A tyrosine on one of the target's helices is the landmark of this binding site, which also holds several lysines and arginines and a loop with a serine available for hydrogen bonding. The target is an Mga helix-turn-helix domain-containing protein from Bacillota, and the binder is an 89-residue minibinder. Every structure and every change in binding described here is computed, not measured.

Target sequence: MQAQNFMRVEEVAQELGISKSHAYKVIHKLNAELREKGYLTISGRVNRNFFMEKFCYGKTGKED

Starting binder: SYRLEIAELLKFANFQISNLHEAFEDLVEDGESLKTIMEIIYPFIEDIFYSRSKKFVNNVKSKVRKETRGIKDPYEAFVIVLKILLAAQ

Computed backbone of the complex, before any changes:
């Protein structure tokens, strides 16, 4: 099983408990922020670490 | 049919445009309105043309909005979207 650096819409929707349409809006917002900072983004996907930073308030790789 | 036309156009798509098509199909399958579909897929244009100027990207967005105005069939609208994006890349 490979590590997944990018989340698909299904995973975002599942993590947040929201619809796929809402998840695409979240992905766009996060990617817009990343583009503003000069990062490359993949349409319809979002960097996992950035997602966790925004929704887990900086928690990454934590056990609890 | 519009579905067949989309399949033919996708042969010329890069991965960014293919991901846009994926989002379109997800939203149609989920029964979203055309208004919602367009609101969600419209921002993909920024990702597709990430290396182009803001002016270029805004011109593409404007053309998409103008040429899809009044269309009620989501597949008809998406054919127009694909044609514009492929011509611009």
């Amino acid at each position: 099983m490979q590590a997944q650096n990018f989340m698909r819409v299904e995973e975002v929707a599942q993590e947040l408990g929201i619809s796929k349409s809402h998840a695409y809006k979240v992905i766009h917002k996060l990617n817009a922020e990343l583009r503003e900072k000069g990062y490359l983004t993949i349409s319809g996907r979002v960097n996992r670490n950035f997602f966790m930073e925004k929704f887990c308030y900086g928690k990454t790789g934590k056990e609890d | 049919s519009y579905r067949l036309e989309i399949a033919e156009l996708l042969k010329f798509a890069n991965f960014q445009i293919s991901n846009l098509h994926e989002a379109f199909e997800d939203l149609v399958e989920d029964g979203e309105s055309l208004k919602t579909i367009m609101e969600i897929i419209y921002p993909f244009i920024e990702d597709i043309f990430y290396s182009r100027s803001k002016k270029f990207v805004n011109n593409v967005k404007s053309k998409v909005r103008k040429e899809t105005r009044g269309i009620k069939d989501p597949y008809e609208a998406f054919v127009i979207v694909l044609k514009i994006l492929l011509a611009a890349q």

The binder engages mainly through its second and third helices, with A23, I40 and F44 resting against that tyrosine, target Y24. Each mutant is compared with the baseline, the best design so far, and edit positions always refer to the binder.

## Mutant 1: positions 43 and 47

With P to L at position 43 and D to N at position 47, the modelled binder seems stronger. L43 keeps proline's contact with target H28 and also reaches K25. N47 trades a salt bridge to target R35 for a hydrogen bond and loses its bond to T41. Their effects cannot be separated here, and both edits enter the baseline.

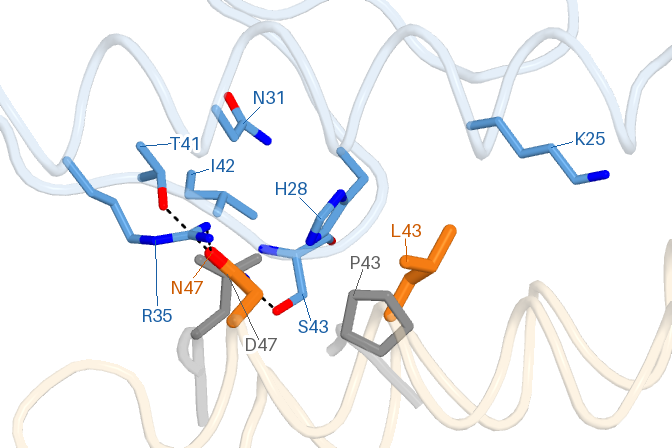
P to L at position 43 and D to N at position 47, with old side chains gray, new ones orange, and target residues including K25, H28 and R35 blue. In every panel, a dashed line is a polar contact in that particular model; only those that persist from model to model count as bonds in the text.

## Mutant 2: positions 19 and 26

Under N to G at position 19 and D to Q at position 26, predicted affinity drops sharply. Glycine loses the hydrogen bond to the backbone of target S43 and may also loosen the helix. Q26 hydrogen bonds to target E10 and Y24 but no longer rests against K20. Either edit could be responsible, and neither is kept.

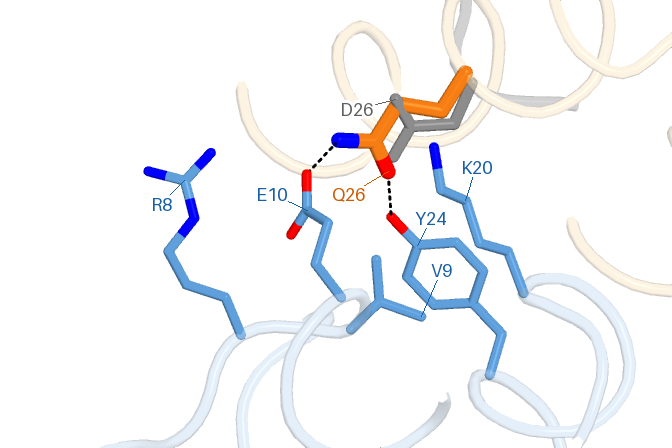
D to Q at position 26, near target E10, K20 and Y24.

## Mutant 3: position 84

Once I to V at position 84 is in the sequence, affinity is expected to be unchanged. Neither side chain, on the fifth helix, makes lasting contact with the target. I84 stays.

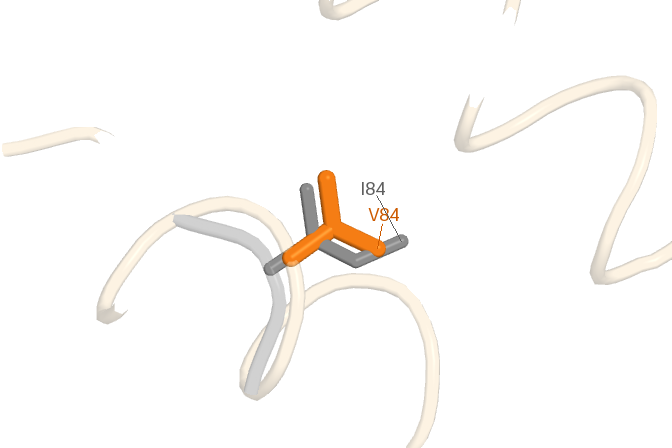
I to V at position 84, with no target residue close enough to draw.

## Mutant 4: position 43

L to I at position 43 is predicted to bind more loosely than the baseline. Both residues touch target K25 and H28, so the contacts do not explain it. Isoleucine branches next to the backbone, which may suit this helical position less well. L43 stays.

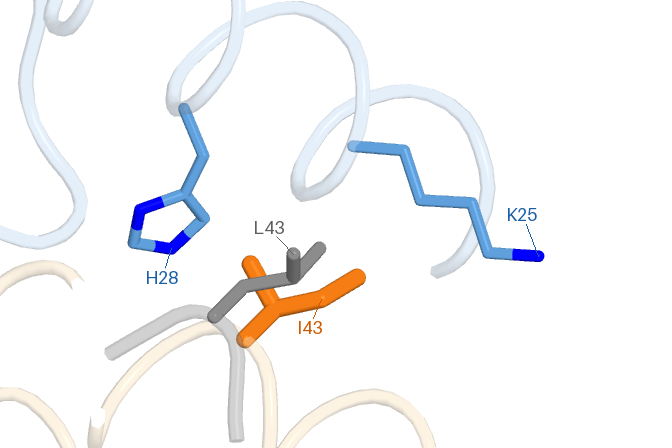
L to I at position 43, beside target K25 and H28.

## Mutant 5: position 26

D to L at position 26 is a computed improvement on the baseline. Aspartate hydrogen bonds to target Y24 but sits near the negative charge of E10. Leucine only grazes target V9, E10, K20 and Y24, so relief of repulsion is a likelier cause than its own packing. Target K20 also gains a contact with binder L27 and a salt bridge with binder D30. L26 joins the baseline.

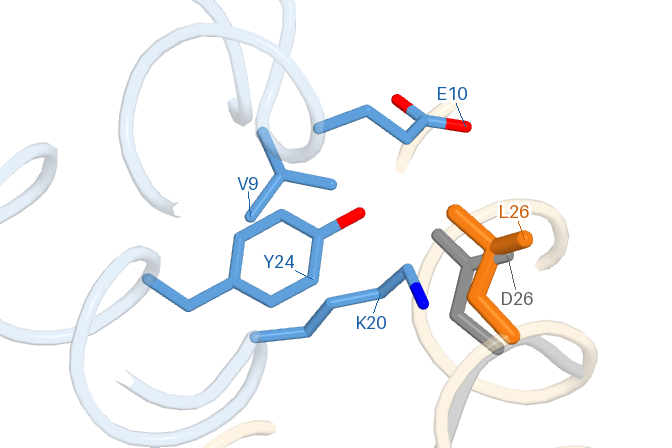
D to L at position 26, among target V9, E10, K20 and Y24.

## Mutant 6: position 16

Put simply, Q to E at position 16 leaves the modelled binder sticking much as before. Glutamate, like glutamine, hydrogen bonds to the backbone and side chain of target S43, and its charge finds no salt bridge. Q16 stays.

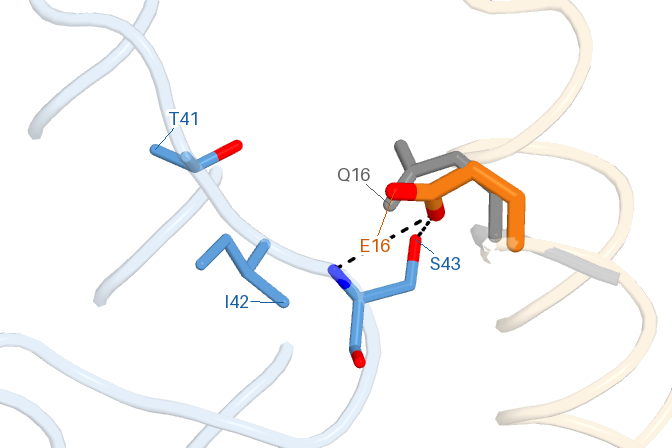
Q to E at position 16, beside target T41, I42 and S43.

## Mutant 7: position 46

Modelled with the target, the mutant with E to D at position 46 seems no different as a binder. The shorter acid loses some packing against target H28 but still hydrogen bonds to it, which may be enough. E46 stays.

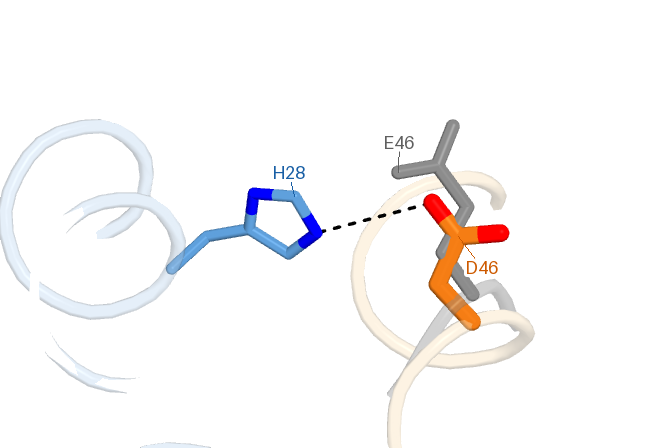
E to D at position 46, next to target H28.

## Mutant 8: position 50

Under Y to H at position 50, predicted affinity holds steady. Either ring lies against target R35 from this binder loop, apparently doing the same job. Y50 stays.

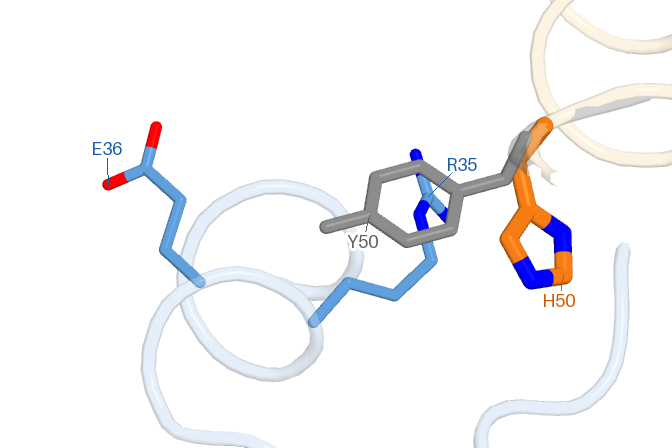
Y to H at position 50, near target R35 and E36.

## Mutant 9: position 16

With Q to Y at position 16 in place, affinity is expected to be lower. Glutamine's hydrogen bonds to target S43 give way to glancing contact with T41 and S43, suggesting that a bulky ring cannot replace a well-placed polar group. Q16 stays.

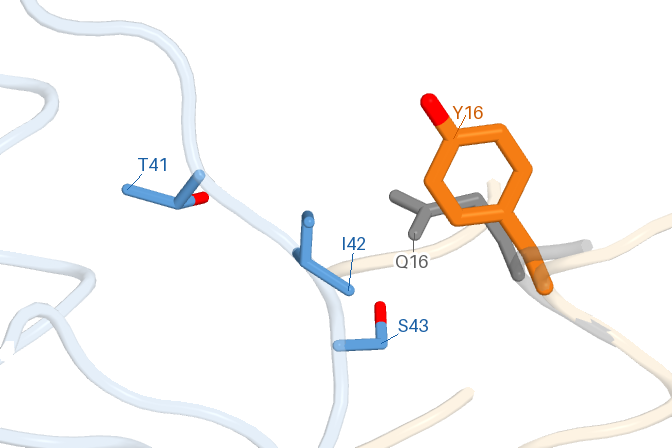
Q to Y at position 16, beside target T41, I42 and S43.

## Mutant 10: position 47

N to D at position 47 is predicted to bind more tightly than the baseline. Asparagine hydrogen bonds to target R35 and S43, whereas aspartate restores the salt bridge with R35 and bonds to H28. Charge pairing probably explains the gain, and D47 is carried forward. This return to the starting residue also suggests that L43 supplied the benefit in mutant 1.

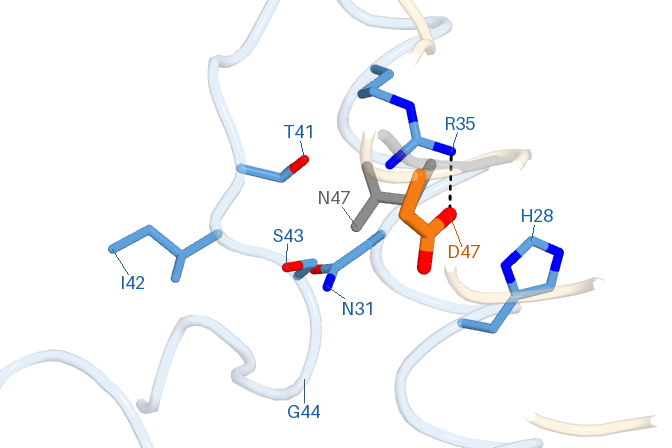
N to D at position 47, with target H28, R35 and S43.

## Mutant 11: position 23

A to Y at position 23 is a large computed step back from the baseline. Alanine fits against target Y24, while the mutant yields no reliable model of the complex, so its contacts are unknown. There may simply be no room for a ring. A23 stays.

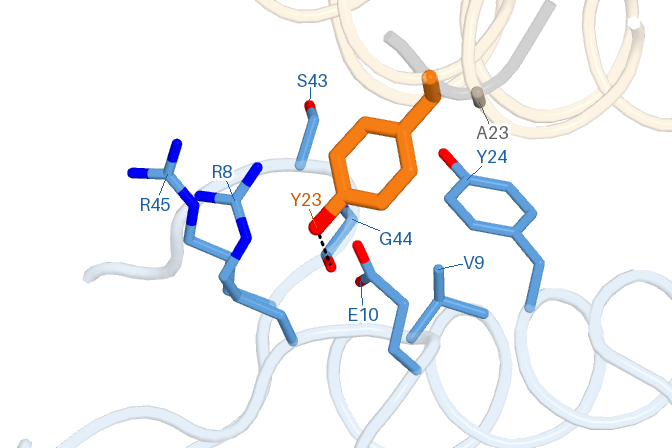
A to Y at position 23, near target V9, Y24 and G44.

## Mutant 12: positions 40 and 43

Together, I to Q at position 40 and L to V at position 43 make the modelled binder stick far less tightly. Q40 exchanges packing against target Y24 and K25 for a hydrogen bond to the backbone of S21. V43 touches target H28 but no longer K25, which also loses its salt bridge with binder E39. Lost packing is a plausible cause, though neither edit is isolated. Both are dropped.

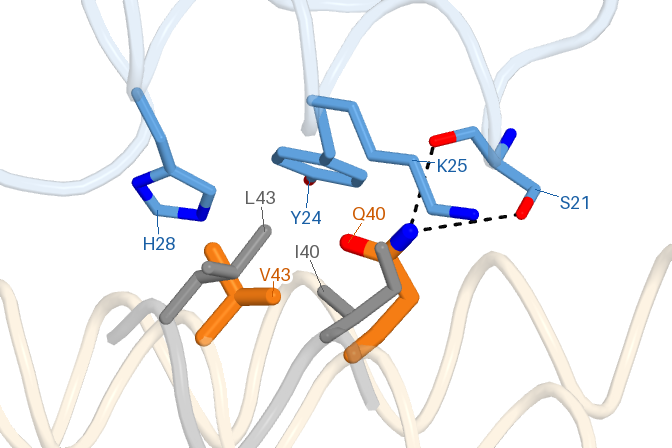
I to Q at position 40 and L to V at position 43, with target S21, Y24, K25 and H28.

## Mutant 13: position 39

The mutant with E to Q at position 39 seems, as modelled, to bind equally well. A salt bridge with target K25 dwindles to a faint contact, suggesting that this pair contributes little. E39 stays.

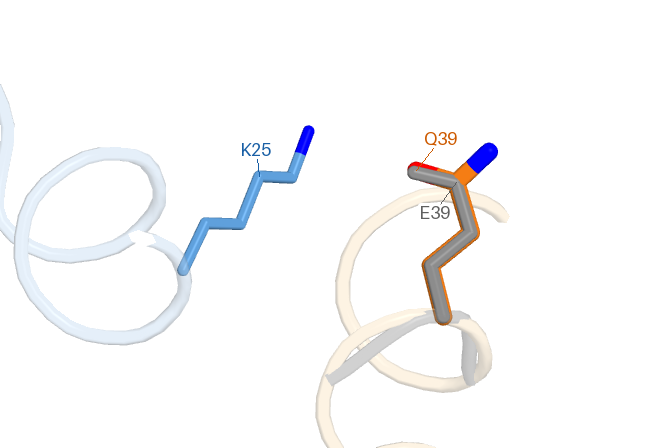
E to Q at position 39, next to target K25.

## Mutant 14: position 15

Under F to M at position 15, computed affinity stays level. Both hydrophobic side chains lean on target I42, so an aromatic ring appears optional. F15 stays.

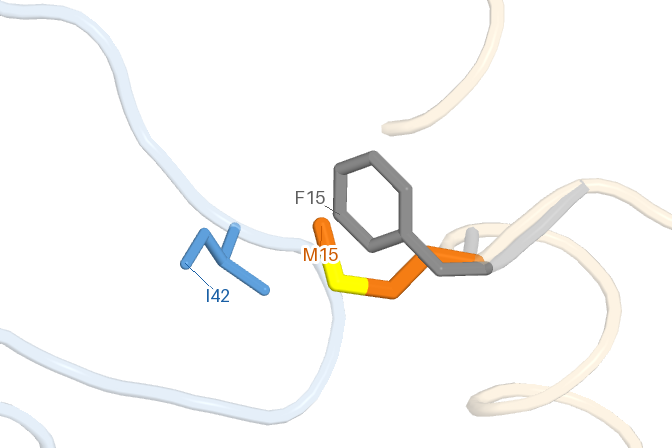
F to M at position 15, against target I42.

## Mutant 15: position 43

Once L to Q at position 43 is made, affinity is expected to be about the same. Glutamine retains the contacts with target K25 and H28. Like leucine, and unlike isoleucine or valine, it is unbranched next to the backbone, so shape may matter more here than hydrophobicity. L43 stays.

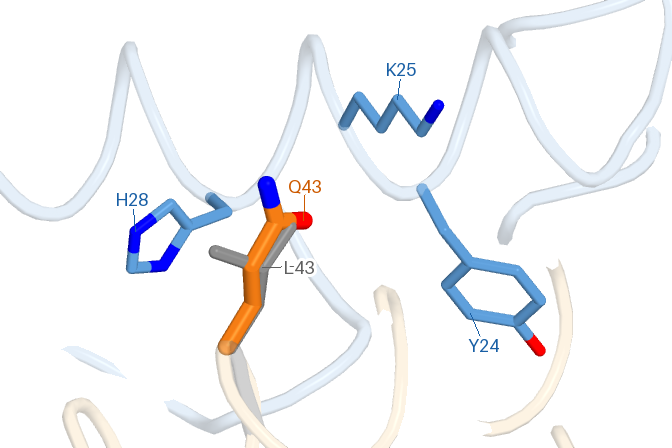
L to Q at position 43, beside target Y24, K25 and H28.

## Mutant 16: positions 32 and 50

Combining E to I at position 32 with Y to I at position 50 gives far looser predicted binding than the baseline. I32 loses glutamate's hydrogen bond and packing with target S21, while I50 still touches target R35. The lost bond is a candidate cause, but either loop edit could contribute. Neither is kept.

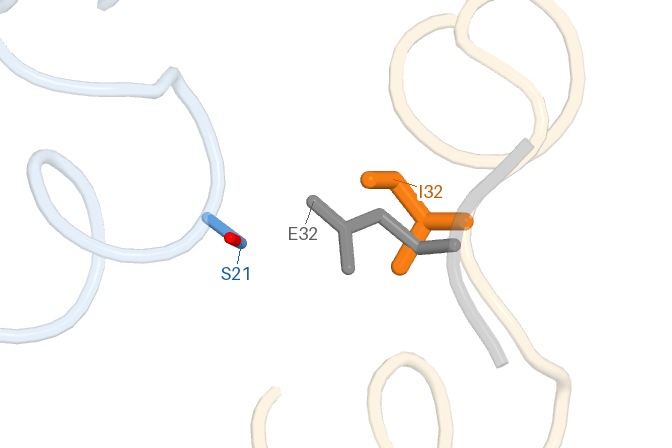
E to I at position 32, near target S21.

## Mutant 17: positions 27 and 50

L to F at position 27 with Y to F at position 50 is a large predicted regression. F27 still meets target K20, S21 and Y24, and F50 still meets target R35. However, binder E32 loses its bond to target S21, and binder E39 and I40 lose target K25. A bulkier residue 27 might displace its neighbours, though the pair leaves this unproven. Both are dropped.

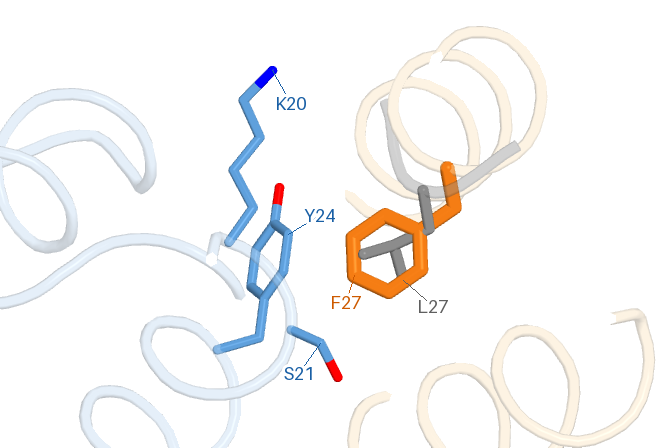
L to F at position 27, against target K20, S21 and Y24.

## Mutant 18: positions 22 and 46

E to N at position 22 and E to D at position 46 leave the modelled binder holding on much less tightly. N22 loses the salt bridges to target R8 and R45, and D46 touches target H28 without a hydrogen bond. Since D46 alone is neutral on an earlier baseline, losing E22 is the likelier cause. Neither edit is kept.

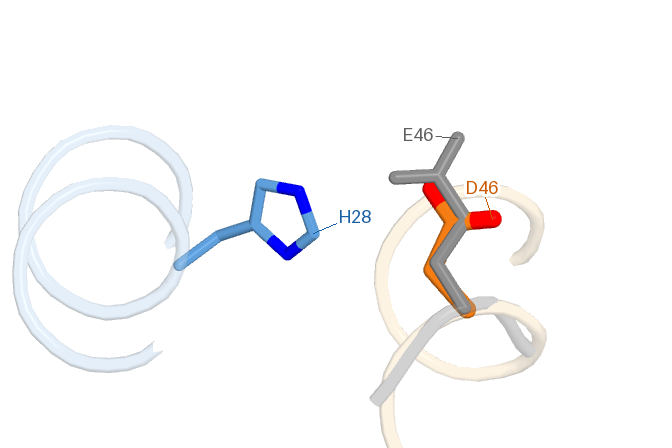
E to D at position 46, beside target H28.

## Mutant 19: position 16

Q to E at position 16, now modelled with D47 in the baseline, seems to make no difference to binding. Glutamate keeps the side-chain hydrogen bonds to target S43, although one from the binder's backbone disappears. Q16 stays.

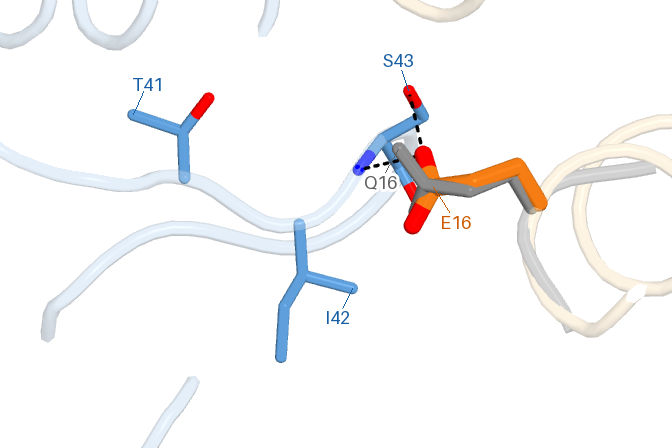
Q to E at position 16, with target T41, I42 and S43.

## What the predictions favor

The best design is the baseline reached in mutant 10: SYRLEIAELLKFANFQISNLHEAFELLVEDGESLKTIMEIIYLFIEDIFYSRSKKFVNNVKSKVRKETRGIKDPYEAFVIVLKILLAAQ

It carries D to L at position 26 and P to L at position 43, and is predicted to bind far better than the start, with a confidently modelled interface.

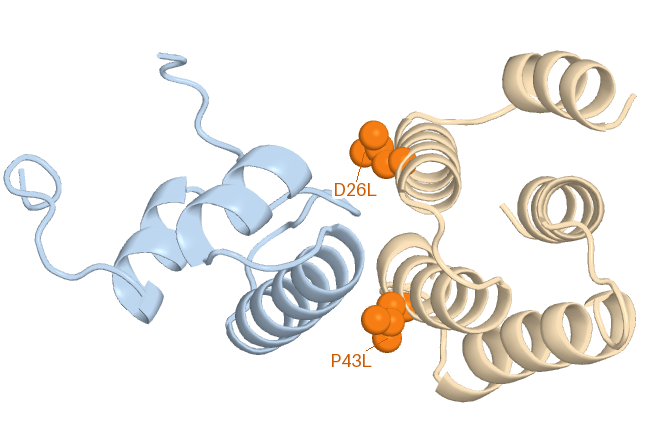
The final complex, with the target pale blue, the binder pale orange, and the side chains that differ from the start as orange spheres.

Around target Y24, the predictions favor a small residue at binder position 23 within a hydrophobic patch of L27, I40 and F44, though 27 and 40 change only in pairs and 44 is untested. Leucine is preferred to aspartate at position 26, near target E10. Position 43 does well with leucine or glutamine against target K25 and H28.

Beyond that patch, they favor an acid at position 47 for target R35, and probably at 22 for target R8 and R45. Position 16 suits glutamine or glutamate, bonding to target S43. Paired edits give weaker support for keeping the hydrogen bonds of binder N19 and E32, while positions 15, 39, 46 and 50 each tolerate a conservative edit. The predictions argue against bulky rings at 16 and 23, branching next to the backbone at 43, negative charge beside target E10, and removing the acids that meet the target's arginines.